Client: The target is [ribosomal protein bS18]-alanine N-acetyltransferase, with this sequence: MTQLQDLNASDVDSMMIIEQTCHSHPMSHKNMLSCFGGRYFSRGLYLEQALIGFYMAEMAGPDFTLMDICISPEYQGKGYAKKLLENLLDEATKRSAESIFLEVRVSNVAAIGLYESLGFNEMGLRKDYYPTEQGREDGKLMGLVLFSFS

The starting minibinder is: SESERELQRNLLQALYIYRQVRREIRRHGGDKEEARARARERAEDLRADSPDPDSAITEALVEEVINSAVDLDYPEIVERLRSMLLEARSR

The predicted pose of the binder on its target:
Amino acid sequence: MTQLQDLNASDVDSMMIIEQTCHSHPMSHKNMLSCFGGRYFSRGLYLEQALIGFYMAEMAGPDFTLMDICISPEYQGKGYAKKLLENLLDEATKRSAESIFLEVRVSNVAAIGLYESLGFNEMGLRKDYYPTEQGREDGKLMGLVLFSFS
Amino acid sequence: SESERELQRNLLQALYIYRQVRREIRRHGGDKEEARARARERAEDLRADSPDPDSAITEALVEEVINSAVDLDYPEIVERLRSMLLEARSR
């Protein structure tokens, strides 16, 4: 049985272990640490006492931004990223957020598919936004409206 | 429906621009003219990069967002945009 828990600055070392295994160009320890406090919040998914994944988010007024989401490689493909995202949507709703935004590498087809399955719409492209080993790739801007339009 | 999804996309694009204006105002110490200039650049890139140009945010909507972002809070801008988008659709 997995459990979701709030993360704080003291969890950054554990989060960085997962971050470094999930991304070809991971966030630095310093940058991750800077995303705690104030309008930032992060949640971790635990299997027993082990952190197996997390998301990092920012709330600025009625807007949420998903800043990062990671699942440890050995737990990928088991629905845990969806569980994290469903928690983010629930938290956004509880806090009366009206929208959620995110940016994702165009090459990350699995993540885009997951976001689309949760109702996110493609909004545009950020040309050459993300570094790659050979250069740069576009980022896809996606968003979700949390209220009825009409 | 596709019509409702298109309205949601346009609203999301407009709110994204609103957010950029507010962020740029804070970043530039309240220099509203610089913030507006950067928001216009973002709006043009967003429209040019839209997967469906016919559903892209209109220039009138962009100008409303940029001019209103200084004075309106988030609930106010959402209501303004909702009204504009619904009225434009009925025409």

Consultant: All the structures and outcomes I describe come from computation, not from experiment.

Client: The first candidate is Q8K, in the binder's first helix, where Q8 rests against the target's V145 and F149. What is the predicted binding consequence?

Consultant: Decline. The binder no longer has a reliable modelled position. A charge beside those nonpolar residues may be costly in this setting, but that is a guess. The starting design remains the current lead.

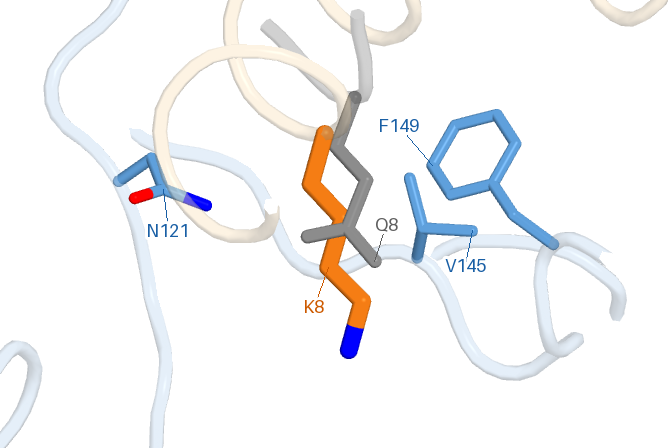
Q8K near target N121, V145 and F149, with the old side chain gray, the new one orange and target residues blue. The close-ups each come from a single predicted structure, whose polar contacts are dashed; the discussion ignores those that don't recur across predictions.

Client: Binder L11, a turn further along, touches the target's F147 and F149. Is predicted binding impaired by L11F?

Consultant: Not at all; it's enhanced. F11 keeps both neighbours and reaches target V145, so the larger ring probably fills this hydrophobic patch better. Elsewhere, binder E4 hydrogen-bonds to the backbone of target F149, Q8 bonds to target N121, and L15 meets target F101. This becomes the current lead.

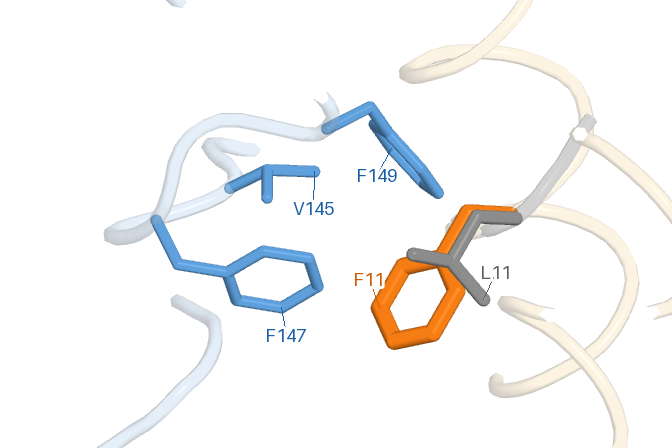
L11F with target V145, F147 and F149.

Client: So binder L15 now lies against target F101. What does L15R do to the modelled strength of the complex?

Consultant: Strengthens it. R15 still touches F101, adds target P62 and forms a salt bridge with target D63. Arginine seems suited to this boundary, laying its long stem on nonpolar residues while its tip meets an acid. Some contacts go, including binder Q8's hydrogen bond, but L15R joins the current lead.

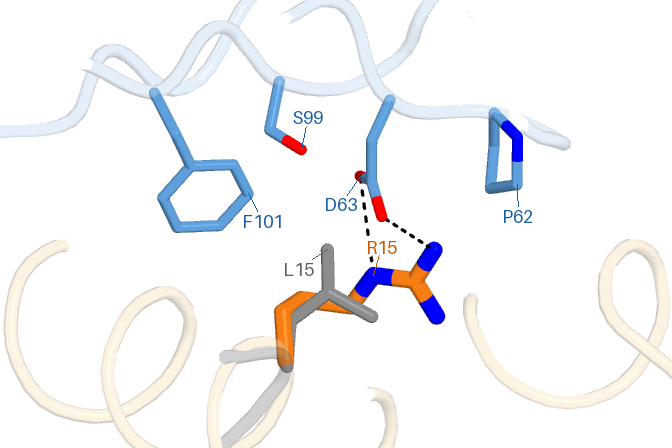
L15R with target P62, D63, S99 and F101.

Client: Take E4Q, Y16K, R19Q and L86F together. Binder E4 touches target F149, and Y16 touches target M123 and L141. R19 hydrogen-bonds to target T65 and leans on F101, while L86 has no stable partner. A verdict on the predicted effect?

Consultant: Decline. Q4 only grazes F149, K16 trades M123 for F101 while keeping L141, Q19 shifts its hydrogen bond to target D63, and F86 finds no lasting contact. Losing the ring at 16 may matter, but no swap is isolated. The current lead stands.

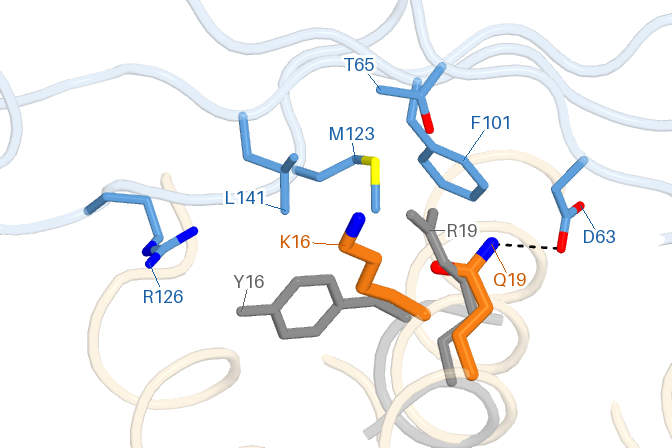
Y16K and R19Q with target D63, T65, F101, M123, R126 and L141.

Client: Now L7F, Q8G, Y74F and R82Y. Binder L7 touches target F149, and Q8 touches V145 and F149. In the fourth helix, Y74 meets target G61 and P62, and R82 meets F147. Is predicted binding impaired?

Consultant: Yes, severely, and the binder's placement becomes uncertain. Glycine removes a packing side chain and tends to destabilize helices, while the new rings at 7 and 82 could crowd the interface. Any of these might contribute, and none is kept.

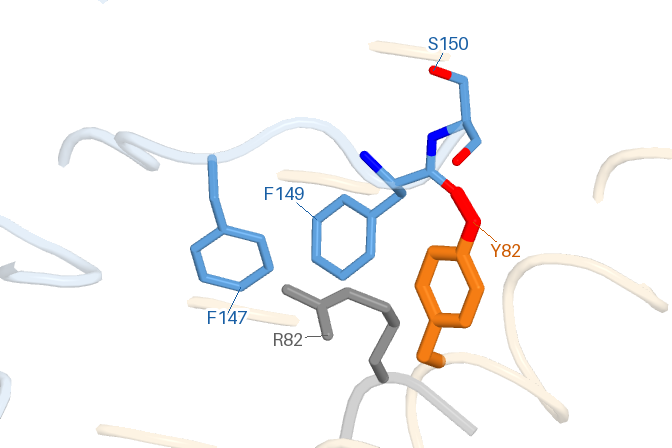
R82Y with target F147, F149 and S150.

Client: Binder L12 sits among the target's F101, M123, G143 and V145. What does L12T do to the complex's predicted strength?

Consultant: Weakens it greatly, leaving no dependable bound arrangement. Those target residues form a hydrophobic hollow on the strands, with the glycine leaving room for a visiting side chain. Threonine is shorter and partly polar, so it probably fills that space poorly. L12 stays.

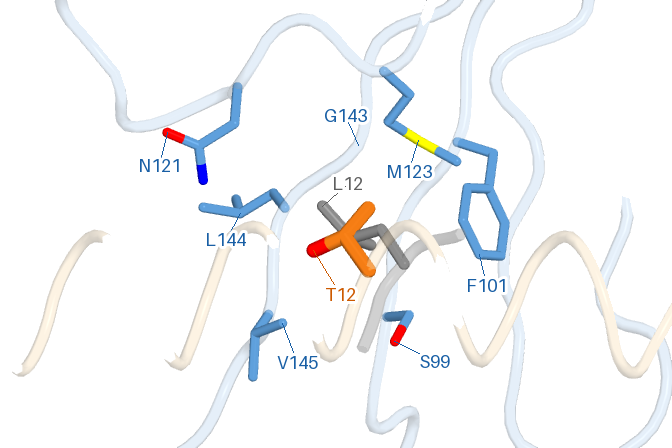
L12T with target F101, M123, G143, V145 and nearby residues.

Client: Binder L7 lies against target F149. Can you describe the predicted consequence of L7E?

Consultant: Decline, and a large one. E7 hardly reaches F149. The likely cost is exchanging a greasy cover for that ring for a carboxylate that prefers water. The current lead keeps L7.

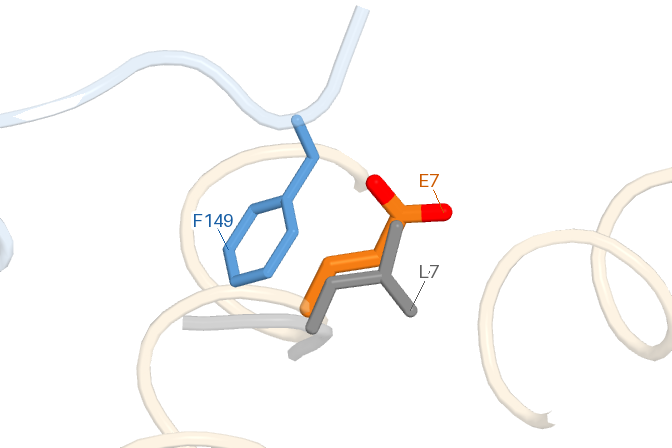
L7E with target F149.

Client: Back to binder L12, in its hollow of target F101, M123, G143 and V145. Is modelled binding impaired by L12V?

Consultant: Yes, badly, with no trustworthy placement. Valine is nonpolar, so threonine's hydroxyl is unlikely to be the whole explanation there. Both are shorter than leucine and branch next to the backbone, which suggests that reach and helix compatibility matter. L12 stays again.

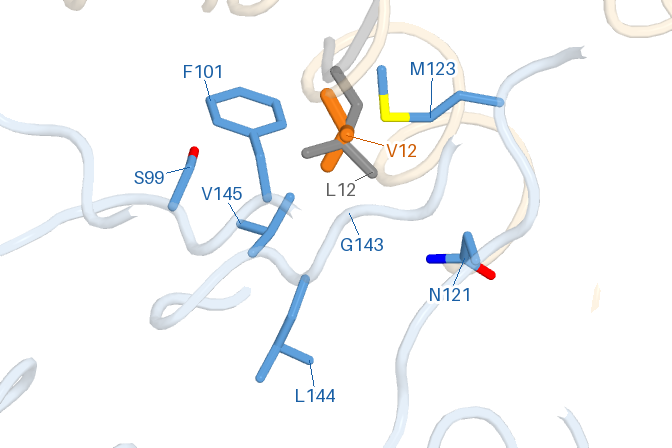
L12V with target F101, M123, G143, V145 and nearby residues.

Client: Binder Q8 still rests on target V145 and F149. What is Q8Y expected to do to the strength of the complex?

Consultant: Weakens it sharply, and no convincing complex emerges. Although the surface is hydrophobic, it may have room here for a slender, flexible chain and not for a rigid ring. The swap is dropped.

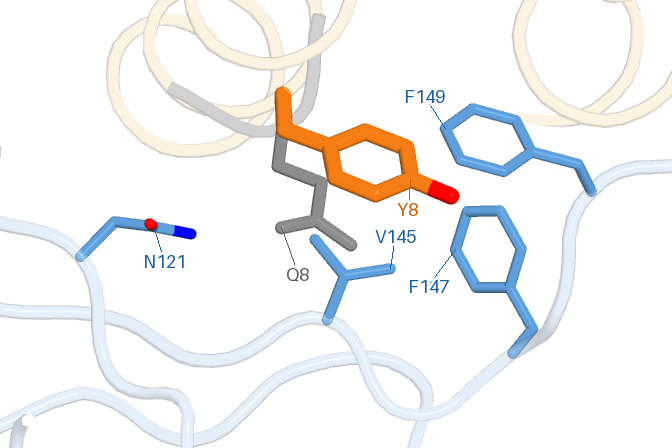
Q8Y with target N121, V145, F147 and F149.

Client: Consider E4M, L7F, Q13S and R15Y. Binder E4 and L7 touch target F149, and Q13 hydrogen-bonds to the backbone of target M123. R15 touches target P62 and F101 and pairs with D63. Your prediction?

Consultant: Decline, a steep one. The binder has no well-defined position. Tyrosine cannot form R15's salt bridge, and serine may be too short for Q13's hydrogen bond, but the blame can't be divided. The current lead is unchanged.

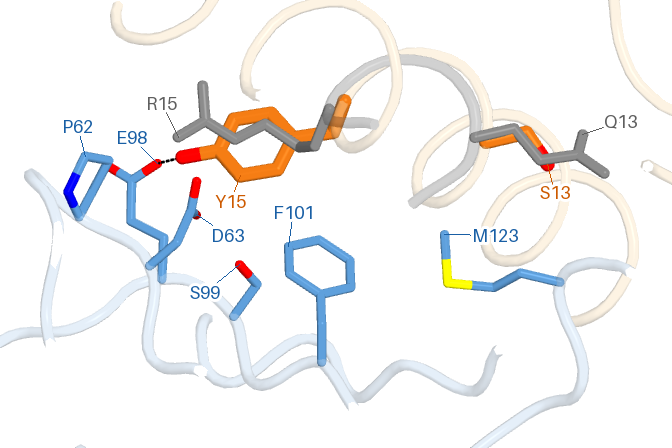
R15Y and Q13S with target P62, D63, E98, S99, F101 and M123.

Client: Binder P51, in a loop, touches target E122. Does P51H impair predicted binding?

Consultant: No, it's roughly preserved. H51 makes no persistent contact. Elsewhere, binder R19 pairs with target D63, D45 pairs with target R126, and L86 meets target F149. The proline's contact seems dispensable, or those gains offset it. With no clear advantage, the current lead keeps P51.

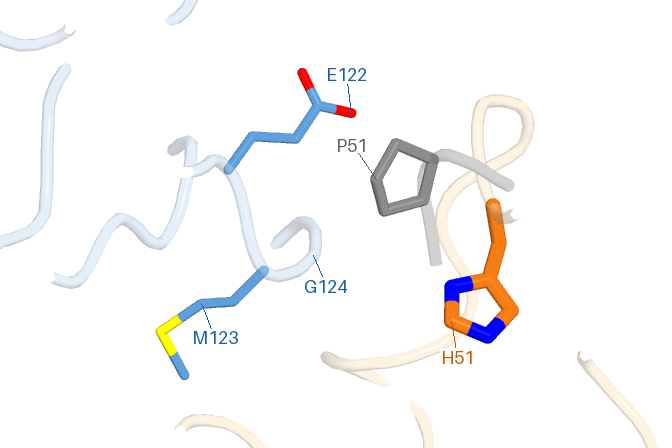
P51H with target E122, M123 and G124.

Client: Binder R15 lies on target P62 and F101 and has its salt bridge to D63. What does R15V do to the computed strength of the complex?

Consultant: Weakens it greatly, and the binding arrangement becomes unreliable. Valine has neither the charge for D63 nor much length for F101. Leucine manages some packing here without a charge, so reach probably counts as well as the salt bridge. R15 stays.

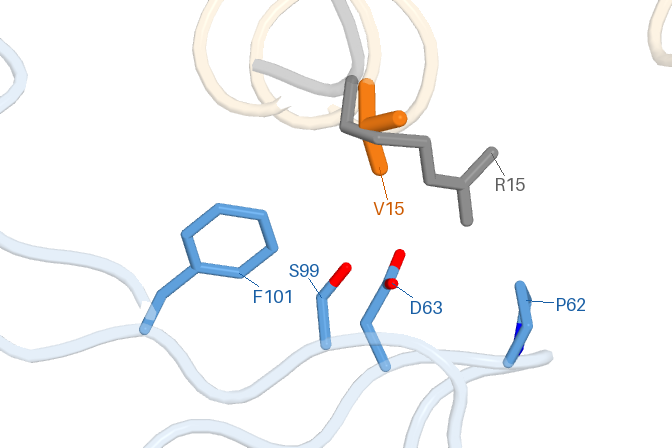
R15V with target P62, D63, S99 and F101.

Client: Next come R5T, F11I, Y74F and V78H. Binder R5 makes a backbone hydrogen bond with target N121, and F11 touches target F147 and F149. Y74 meets target G61 and P62, and V78 meets E98. The predicted consequence?

Consultant: Decline. T5 only brushes N121, I11 keeps F147 but loses F149, and F74 has no stable contact. H78 hydrogen-bonds to E98, and binder R15 to target S99, among other gains, but these apparently don't compensate. Thinner packing at 11 is plausible as a cause, though not isolated. The set is dropped.

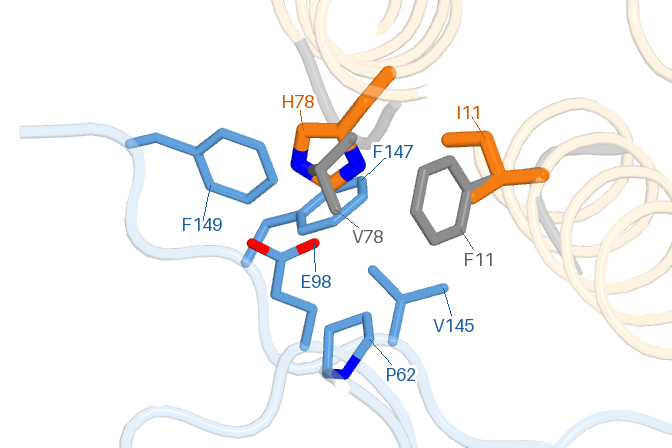
F11I and V78H with target P62, E98, V145, F147 and F149.

Client: What about Q8K, Y16W, D49N and R82K? Binder Q8 touches target V145 and F149, and Y16 touches M123 and L141. D49, in the second helix, meets target L125, and R82 meets F147. Is predicted binding impaired?

Consultant: Not at all; it's enhanced. K8 keeps glutamine's neighbours, and W16 adds target R126 to tyrosine's. N49 keeps L125, gains a backbone-to-backbone hydrogen bond with it and reaches target K127. K82 stays on F147 and forms a salt bridge with target E98, although binder E79 now sits near that like charge.

The broader ring and the removal of an acid may both help, but no swap can claim the credit. Q8K alone lowers predicted binding in the starting design, so its effect either depends on context or is outweighed here. All four enter the current lead.

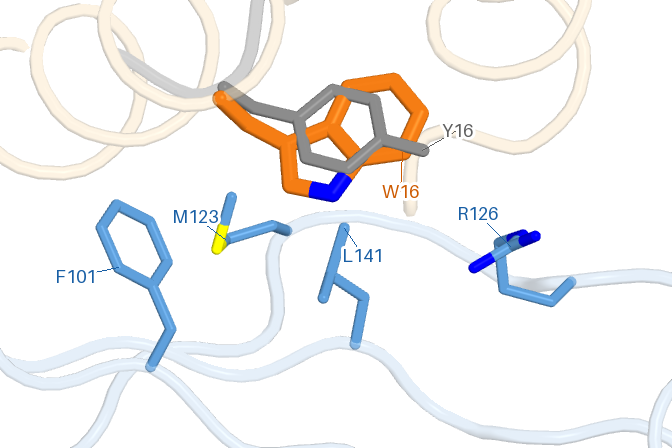
Y16W with target F101, M123, R126 and L141.

Client: Binder P75, in the fourth helix, has no regular contact with the target. What does P75R do to the modelled strength of the complex?

Consultant: Nothing notable. R75 reaches target P62 and hydrogen-bonds to the backbone of target S96, while binder R15 loses its packing against P62 and D63. The gains and losses may simply cancel. P75 stays.

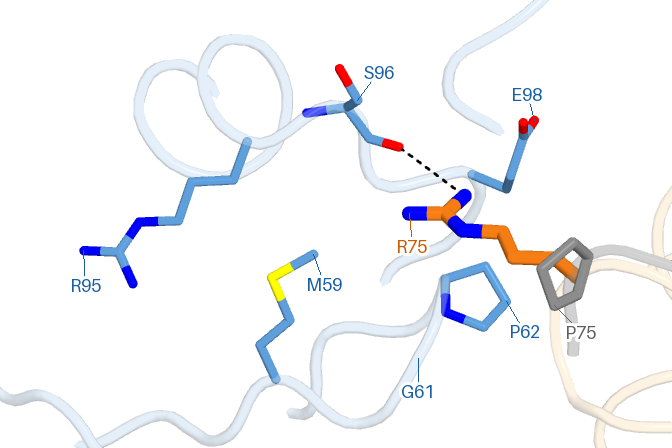
P75R with target M59, G61, P62, R95, S96 and E98.

Client: Binder Y74 rests on target P62. Give me a verdict on the predicted effect of Y74W.

Consultant: Improvement. W74 hydrogen-bonds to target E98 instead, presumably through its ring NH. Binder E4 and R5 regain hydrogen bonds with target F149 and N121, while W16 loses target R126 and R19 loses target T65 and F101. A donor suited to E98 may explain the gain, though the wider shifts could contribute. Y74W joins the current lead.

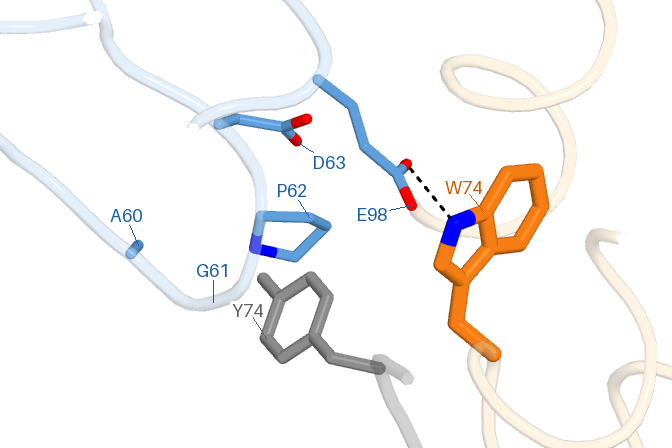
Y74W with target A60, G61, P62, D63 and E98.

Client: Take L7F, L12H, N49Q and K82V. Binder L7 touches target F149, and L12 fills the hollow of F101, M123, G143 and V145. N49 bonds to target L125 and touches K127, while K82 lies on F147 and F149. Is predicted binding impaired?

Consultant: Yes, heavily, with no credible placement. A polar ring in L12's hollow is a natural suspect, given that position's sensitivity. But L7F appears in every set tried with it that way only alongside other swaps, always with a large loss, so it could also contribute. None is kept.

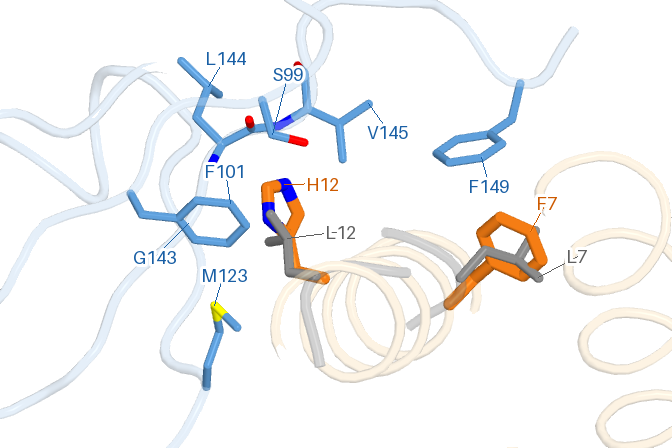
L12H and L7F with target F101, M123, G143, V145, F149 and nearby residues.

Client: Binder V78 now only skims target E98. What does V78S do to the predicted strength of the complex?

Consultant: Nothing notable. S78 hydrogen-bonds to E98 and binder R15 gains a salt bridge with it, but binder W74 loses its own bond there. E98 seems to change partners for little net benefit. V78 stays.

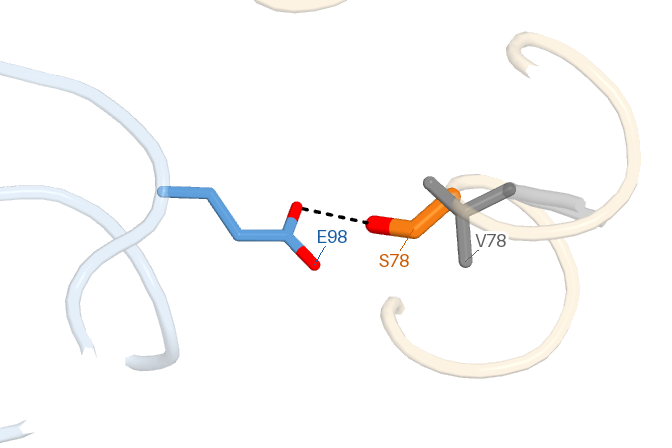
V78S with target E98.

Client: Which design comes out best overall?

Consultant: The current lead, carrying Q8K, L11F, L15R, Y16W, D49N, Y74W and R82K. It is predicted to bind far better than the start, with a confidently modelled interface. Its sequence is: SESERELKRNFLQARWIYRQVRREIRRHGGDKEEARARARERAEDLRANSPDPDSAITEALVEEVINSAVDLDWPEIVERLKSMLLEARSR

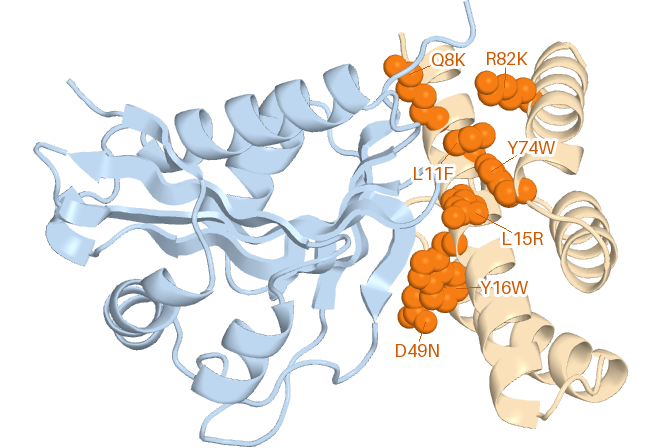
The whole final complex, with the target pale blue, the binder pale orange and side chains that differ from the start as orange spheres.

Client: What does this target want from a binder?

Consultant: The predictions favor a helix that lays hydrophobic side chains across the target's strands and adjoining loop. Binder L12 fills the hollow at target F101, M123, G143 and V145. Binder L7 covers target F149, and an aromatic at 11 covers F147 and F149, supported by K82, L85 and L86 from the fourth helix. Position 8 appears to suit a slender chain, glutamine or, in some settings, lysine.

Around that core, they favor a long, positive side chain at 15 to span target F101 and D63, and tryptophan at 74 to donate a hydrogen bond to target E98. Tryptophan at 16, over target M123 and L141, and asparagine at 49, beside target L125, are supported only as part of a group.

They disfavor short, branched residues at 12 or 15, an acid at 7 and a tyrosine ring at 8. Extra polar contacts from 75 or 78 bring little predicted benefit when they come at the expense of existing ones.